Fitting a minibinder to a PPOX class probable F420-dependent enzyme

How can one small protein complement a surface that mixes aromatic rings, charged side chains and exposed backbone? Rings favor burial, while polar groups need partners to replace the water they lose. That is the problem at this site on a PPOX class probable F420-dependent enzyme from the Terrabacteria group. Every structure and outcome here is a model's prediction, and none was measured.

Target sequence: MTAEPAPVVGRPGGDGGPPAAGGHVAALELPADVVDLLRDGATCYLTTLMPDGSPQITQTWVDTDGTHVLINTVIGHRKVRNVELDPRVAVAVSLPSRPSRYVEIRGVVTGTSTADAGEHIEELAQRYLGGPYPWFGGRTEQRVVLRITPTRLNRMG

Starting binder, 94 residues: MGDFAFLRNPNLTAEEKRFVAALADARDGAEFERAFDVLMAEASPESANTVLRNVVMELVGFVGSPSDEDFRFSPEGIENFRRFFAGYADRRAQ

Computed backbone of the complex, before any changes:
Amino acid sequence: MTAEPAPVVGRPGGDGGPPAAGGHVAALELPADVVDLLRDGATCYLTTLMPDGSPQITQTWVDTDGTHVLINTVIGHRKVRNVELDPRVAVAVSLPSRPSRYVEIRGVVTGTSTADAGEHIEELAQRYLGGPYPWFGGRTEQRVVLRITPTRLNRMG
Amino acid sequence: MGDFAFLRNPNLTAEEKRFVAALADARDGAEFERAFDVLMAEASPESANTVLRNVVMELVGFVGSPSDEDFRFSPEGIENFRRFFAGYADRRAQ
């Protein structure tokens, strides 16, 4: 039934007991207004780290489950390959109507989900496009949701 | 229209830039479809893919998949592109 190691955030390898505050990334709680922003069709720029450590930024759609920042993308795309090597990410999020007022969220991809990713991209398409997702890669494209645990938040404007 | 032409992807060839402009600046769906047909007839598969990606990014910004540099449109996806953006051009014209 329950298979998860309760006391460990991340991998249970060398850290048998619950880690001290510095053992792994401390999760931030998302403030309610940031949750609202993430659900309101915000503009999002996602930074991931290339294999050589240099940054890459892409514009993406964004969502939240109240706890994580959610990015819907495709298995095998550059941003997914990047986070598989190094899960540290940053996002900048703003409303199109007020682009100088934005939130920066640094975080770590701590999980992924494929099971409902197709339904999720359709929900996002309704929000962002006002209609169904066009499936530019075809219906066989394997979508994935990246779950980003926020670790630092900064507000501008 | 063209206020941000200098921001268009600098890695595009001159021909690719012309195709992106023809599609992105199409005044209605009919003009879009004619430009699309020319692109598909004249460009290599690789250049066509690059043009389509850049049109998506220019017009709607962040439809996920096309923003990835390794993304390739499937044949179904190319038809979805044609239909979606011909409709987009018509809606913008209204």
């Amino acid at each position: 039934m329950t298979a998860e190691p309760a006391p460990v955030v991340g991998r249970p390898g060398g850290d048998g007991g619950p880690p001290a505050a510095g053992g792994h990334v401390a999760a931030l709680e998302l403030p309610a207004d940031v949750v609202d922003l993430l659900r309101d069709g915000a503009t999002c720029y996602l930074t991931t780290l290339m294999p050589d450590g240099s940054p890459q930024i892409t514009q993406t759609w964004v969502d939240t489950d109240g706890t994580h920042v959610l990015i819907n993308t495709v298995i095998g795309h550059r941003k997914v390959r990047n986070v598989e090597l190094d899960p540290r990410v940053a996002v900048a999020v703003s409303l199109p109507s007020r682009p100088s007022r934005y939130v920066e969220i640094r975080g770590v991809v701590t999980g992924t989900s494929t099971a409902d990713a197709g339904e999720h991209i359709e929900e996002l398409a309704q929000r962002y496009l006002g209609g169904p997702y066009p499936w530019f890669g075809g219906r066989t494209e394997q979508r994935v949701v990246l779950r980003i645990t926020p670790t630092r938040l900064n507000r501008m404007g | 229209m063209g206020d941000f032409a200098f921001l268009r992807n600098p890695n595009l060839t001159a021909e690719e830039k012309r195709f992106v402009a023809a599609l992105a600046d199409a005044r209605d769906g009919a003009e879009f479809e004619r430009a699309f047909d020319v692109l598909m007839a004249e460009a290599s598969p690789e250049s066509a893919n690059t043009v389509l990606r850049n049109v998506v990014m220019e017009l709607v910004g962040f439809v996920g998949s096309p923003s990835d540099e390794d993304f390739r449109f499937s044949p179904e996806g190319i038809e979805n592109f044609r239909r979606f953006f011909a409709g987009y051009a018509d809606r913008r014209a209204q």

Each trial mutates the template, meaning the best binder so far, and is compared with it. Mutations carry forward only when the variant becomes the template.

Q: Trial 1. Describe the change in predicted affinity resulting from V63->L with F73->I.

A: Predicted affinity holds about steady. At binder loop position 63, leucine keeps the target's W61 and F136 but trades Y133 for L129. Further along the loop, I73 only grazes target F136, where phenylalanine packed. New contacts, including a salt bridge from binder E69 to target R81, may offset the losses.

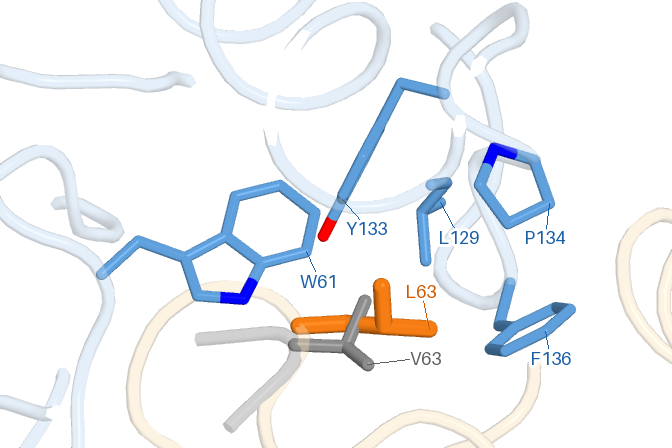
V63->L beside target W61, L129, Y133 and F136, with the old side chain gray, the new one orange and target residues blue. The close-ups each come from a single predicted structure, whose polar contacts are dashed; the description keeps to bonds found in a majority of the models.

Q: Trial 2. What do E69->T and F81->V do to affinity for the target?

A: They lower predicted affinity. Binder loop position 69 has no lasting contact either way. In helix 4, the smaller V81 still meets target F136, but the binder shifts, and its S74 and F85 lose their hold on that residue. Thinner packing is a plausible cause, though neither mutation is tested alone.

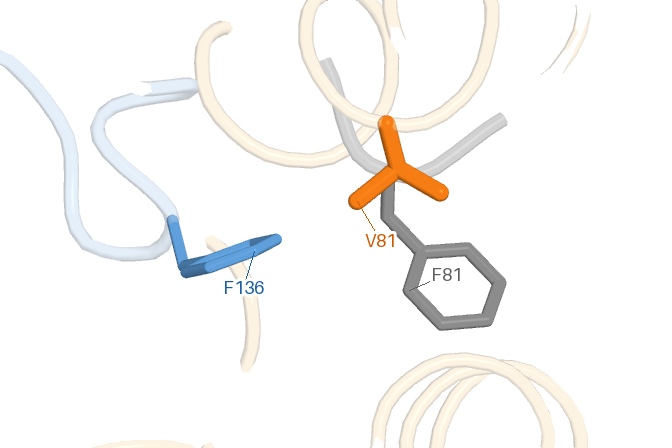
F81->V beside target F136.

Q: Trial 3. Would F62->P disrupt binding to the target?

A: No, predicted binding looks undisturbed, and the template stays. In the binder loop, proline keeps phenylalanine's contact with target Q59, adds T60 and makes a backbone hydrogen bond to W61. Binder S74 loses its backbone bond to target F136, perhaps cancelling the gain.

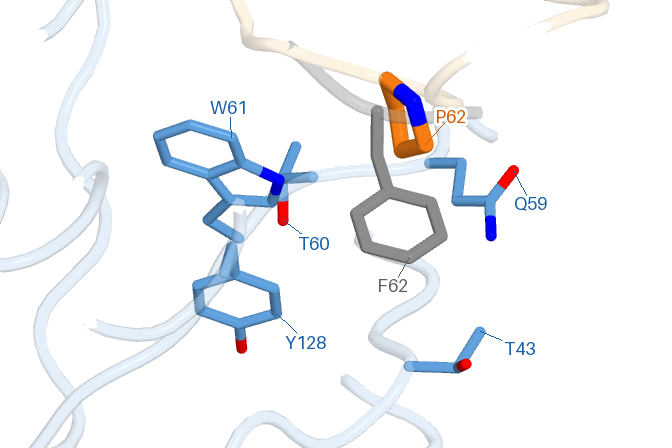
F62->P beside target Q59, T60 and W61.

Q: Trial 4. Does the variant with P66->V and E69->P gain or lose affinity?

A: It gains predicted affinity and becomes the template. Both new loop residues touch only lightly: V66 loosens proline's packing on target F136, and P69 brushes target Q56 and R78, where glutamate had no steady partner. Between them, binder S67 gains a hydrogen bond to the backbone of target Q59, and binder D68 a salt bridge to target K79. Together the mutations may reshape the loop to present these neighbors.

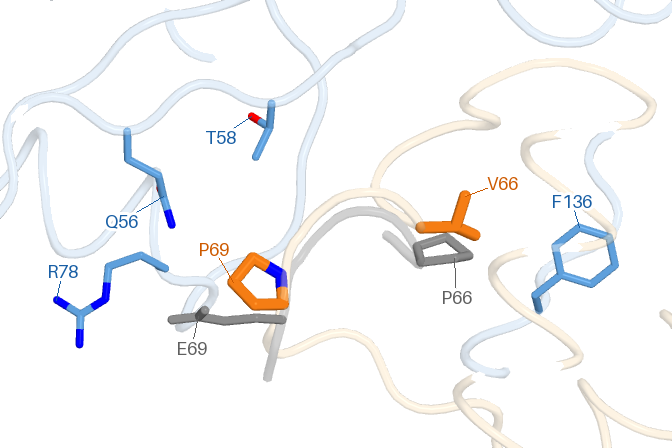
P66->V and E69->P beside target Q56, R78 and F136.

Q: Trial 5. Tell me if D68->T compromises binding.

A: Yes, predicted binding is compromised. This loop aspartate pairs with target K79 and hydrogen-bonds to the backbone of R78 and K79. Threonine engages only target H77. A neutral hydroxyl probably cannot replace a carboxylate at this positive patch.

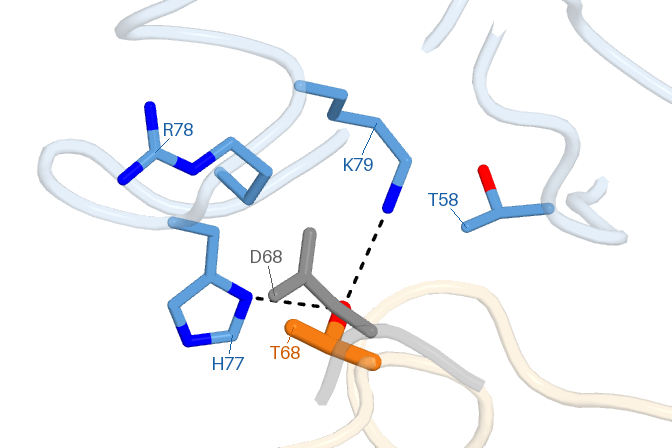
D68->T beside target H77, R78 and K79.

Q: Trial 6. Describe how predicted affinity changes with G77->M.

A: Predicted affinity falls sharply. The glycine, in binder helix 4, lies just against target W135 and F136. With methionine, the binder cannot be placed reliably, so its contacts are unknown. There may be no room for a large side chain.

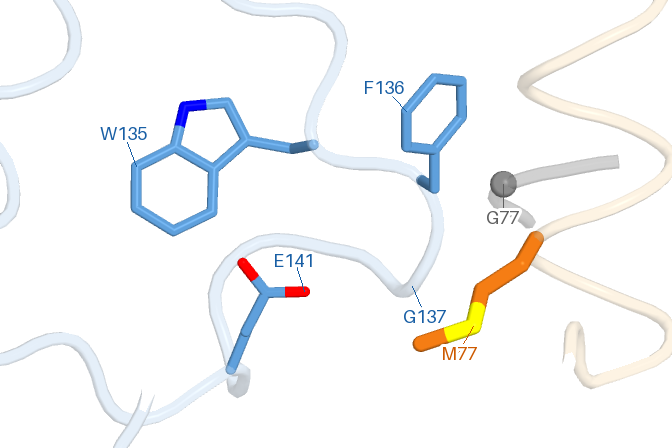
G77->M beside target W135, F136 and G137.

Q: Trial 7. Tell me what D70->E with F73->K does to affinity.

A: The pair greatly lowers predicted affinity. In the template's loop, D70 touches target H77, bonds to the R78 backbone and pairs with R81, while binder F73 rests on target F136. The variant yields no trustworthy arrangement. A longer acid might misalign, or lysine might suit the aromatic surface poorly; the effects cannot be separated.

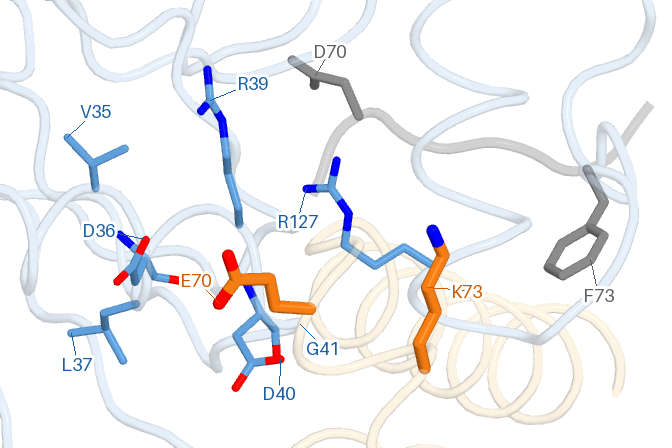
D70->E and F73->K, laid onto the earlier design's pose, with target D36, R39, D40 and R127.

Q: Trial 8. Would G77->L disrupt binding?

A: Yes, predicted binding is severely disrupted. Leucine presses on target F136, which glycine only skimmed, but the binder shifts and its V63 loses target W61, L129 and Y133. Together with the methionine result, this suggests that bulk here stops helix 4 from seating closely.

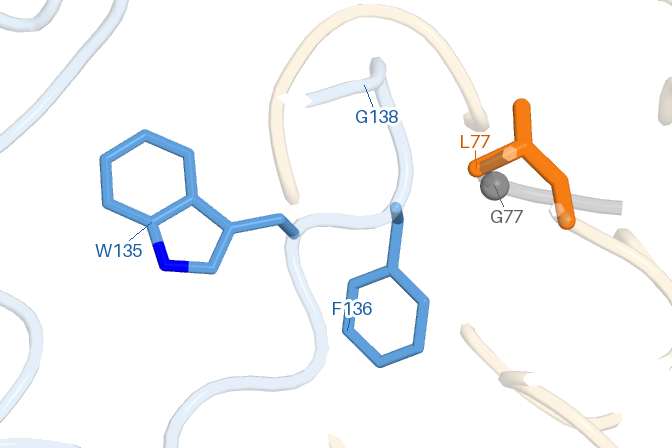
G77->L beside target W135, F136 and G138.

Q: Trial 9. Tell me whether the variant with V63->P and S65->D gains or loses affinity.

A: Neither; predicted affinity is about unchanged. In the loop, P63 gives up valine's hydrophobic packing and merely brushes target Q59 and W61. D65 turns serine's glancing contacts into a hydrogen bond with target T73 and salt bridges with K79 and R143. The polar gains may balance the lost packing.

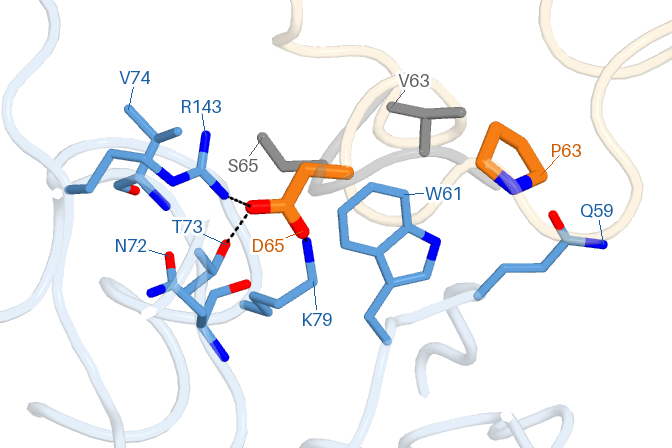
V63->P and S65->D beside target W61, T73, K79 and R143.

Q: Trial 10. Do V60->E and R72->P compromise binding?

A: Yes, predicted binding is badly compromised. Binder position 60, in helix 3, grazes target L129 before and after, while loop position 72 loses its light touch on target F136 and G137. The binder shifts, and its V63 leaves target L129, Y133 and F136. A charge beside leucine, a constrained loop, or both could be responsible.

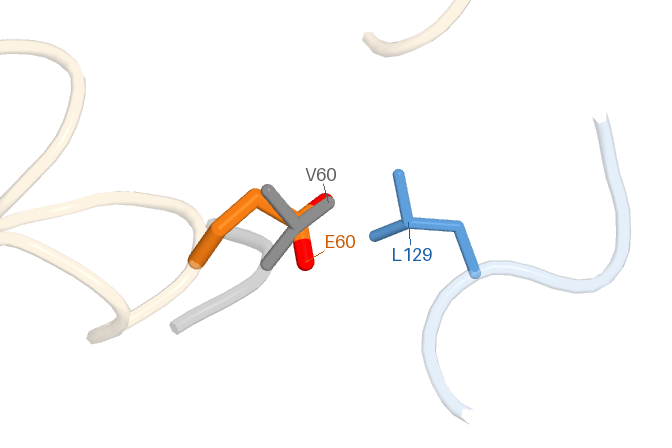
V60->E beside target L129.

Q: Trial 11. Describe the change in predicted affinity from V56->M with F84->K.

A: Predicted affinity falls. In helix 3, methionine packs against target F136 as valine did. In helix 4, position 84 swaps a faint contact with target P134 for one with F136. Binder V63 also loses target Y133. These small changes do not clearly explain the result, though lysine may suit such nonpolar surroundings poorly.

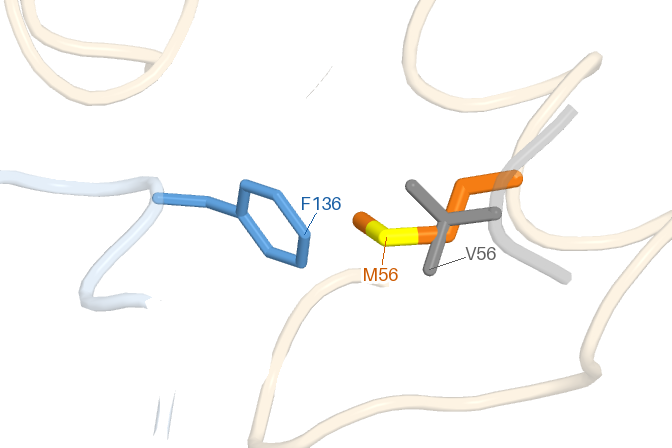
V56->M beside target F136.

Q: Trial 12. What does G64->E do to affinity for the target?

A: It raises predicted affinity, and this variant becomes the template. The loop glycine made only glancing contacts. Glutamate lies against target T60, W61, N72 and I121 and hydrogen-bonds to the W61 backbone, while its own backbone bonds to target Y133. Filling this space apparently outweighs binder V63 losing target L129 and Y133.

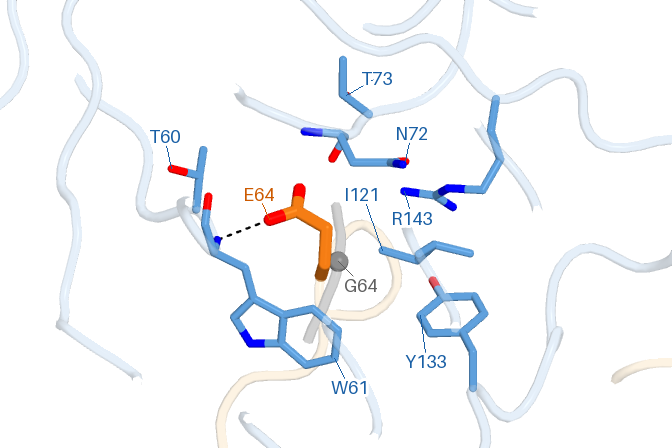
G64->E beside target T60, W61, N72, I121 and Y133.

Q: Trial 13. Would F71->N with F73->Y disrupt binding?

A: Yes, predicted binding is heavily disrupted. Both loop phenylalanines packed against target F136, with binder F71 also covering target G137. No dependable placement emerges for the variant. Removing one ring and adding a hydroxyl to the other may spoil a hydrophobic cluster, but neither mutation can be singled out.

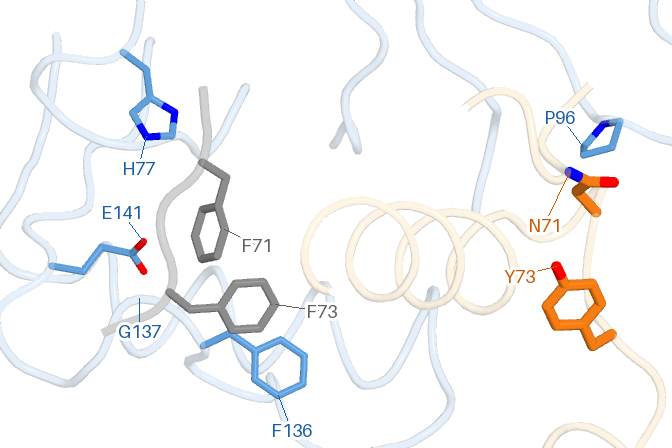
F71->N and F73->Y, laid onto the earlier design's pose, with target H77, F136 and G137.

Q: Trial 14. Does the variant with F62->P and E64->G gain or lose affinity?

A: It gains predicted affinity and becomes the template. P62 keeps phenylalanine's packing on target Q59, T60 and W61. G64 surrenders glutamate's contacts, but binder V63 regains target L129 and Y133, and binder M57 reaches target Q59. The variant differs from the trial 4 template only by F62->P, which was neutral in trial 3, so proline's value seems to depend on the surrounding loop.

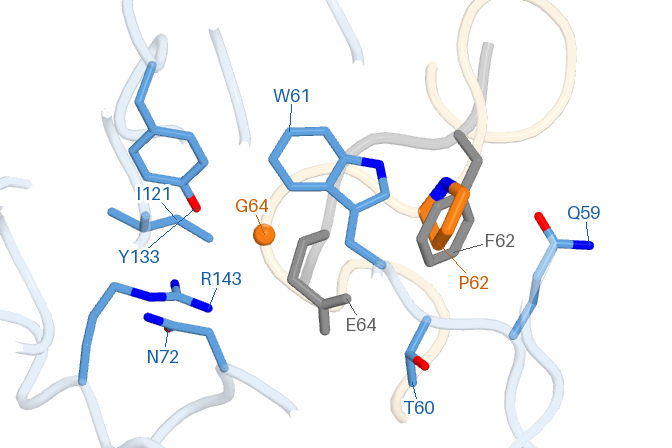
F62->P and E64->G beside target Q59, T60, W61 and Y133.

Q: Trial 15. Tell me if D68->F compromises binding.

A: Yes, predicted binding is greatly weakened. The ring lies against target T58, H77, R78 and K79 but cannot make aspartate's salt bridge or side-chain hydrogen bonds. As with threonine, losing the carboxylate is the likely cost.

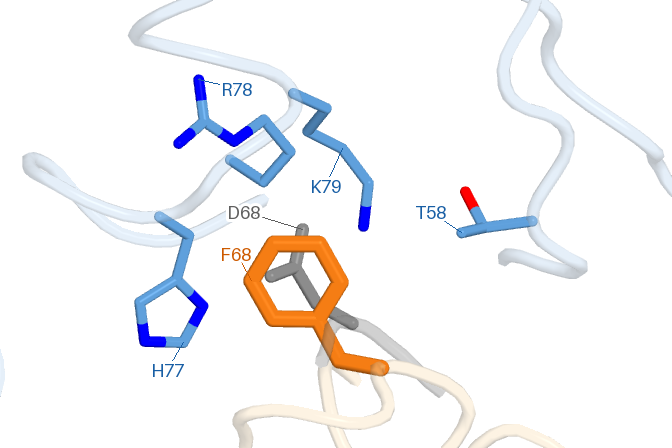
D68->F beside target T58, H77, R78 and K79.

Q: Trial 16. Describe how predicted affinity responds to P62->R.

A: Predicted affinity falls steeply. Arginine keeps target Q59, reaches G41, T43 and Y128, and adds hydrogen bonds, but lacks proline's packing on T60 and W61. Binder M57 loses target Q59, and binder V63 loses target L129 and P134. The new bonds seemingly fail to repay the lost packing, although the contacts hardly explain so large a drop.

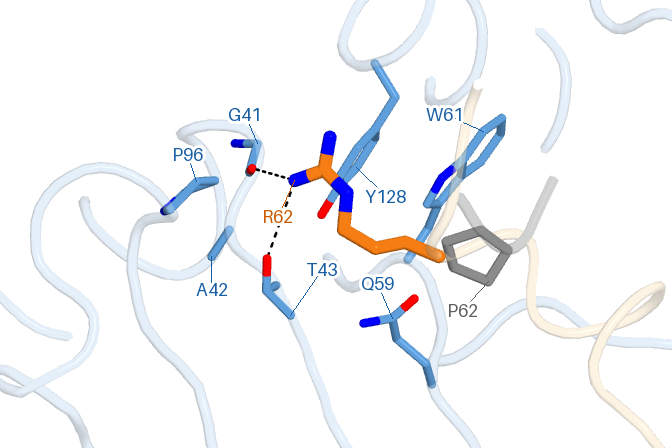
P62->R beside target G41, T43, Q59, W61 and Y128.

The best design overall is the trial 14 template. It carries F62->P, P66->V and E69->P, and is predicted to bind far better than the start.

Final sequence: MGDFAFLRNPNLTAEEKRFVAALADARDGAEFERAFDVLMAEASPESANTVLRNVVMELVGPVGSVSDPDFRFSPEGIENFRRFFAGYADRRAQ

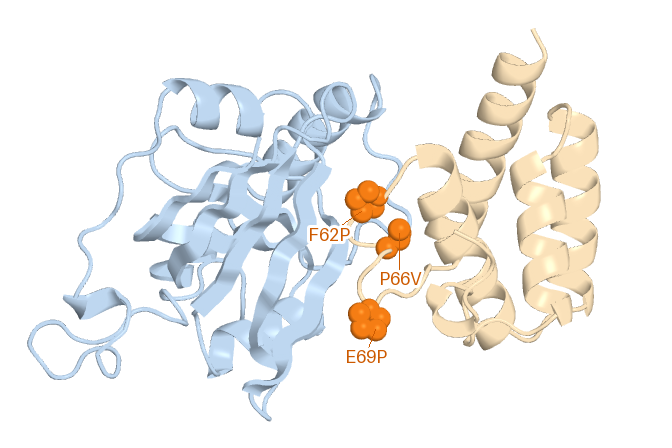
The final complex, with the target pale blue, the binder pale orange and side chains that differ from the start as orange spheres.

The predictions favor a binder that surrounds target F136 with hydrophobic side chains, here V56, V63, F71, F73, F81, F84 and F85, while binder S74 pairs with its backbone. Binder V63 also spans target W61, L129 and Y133. At the target's K79 and R81, they favor aspartates at binder positions 68 and 70, with the clearest evidence for D68. The preferred binder loop combines P62, V66 and P69.

They disfavor bulk at binder position 77, loss of the acid at 68, and arginine at 62. Polar replacements at binder positions 60, 71, 73 and 84 also look risky, though each was tested only alongside another mutation.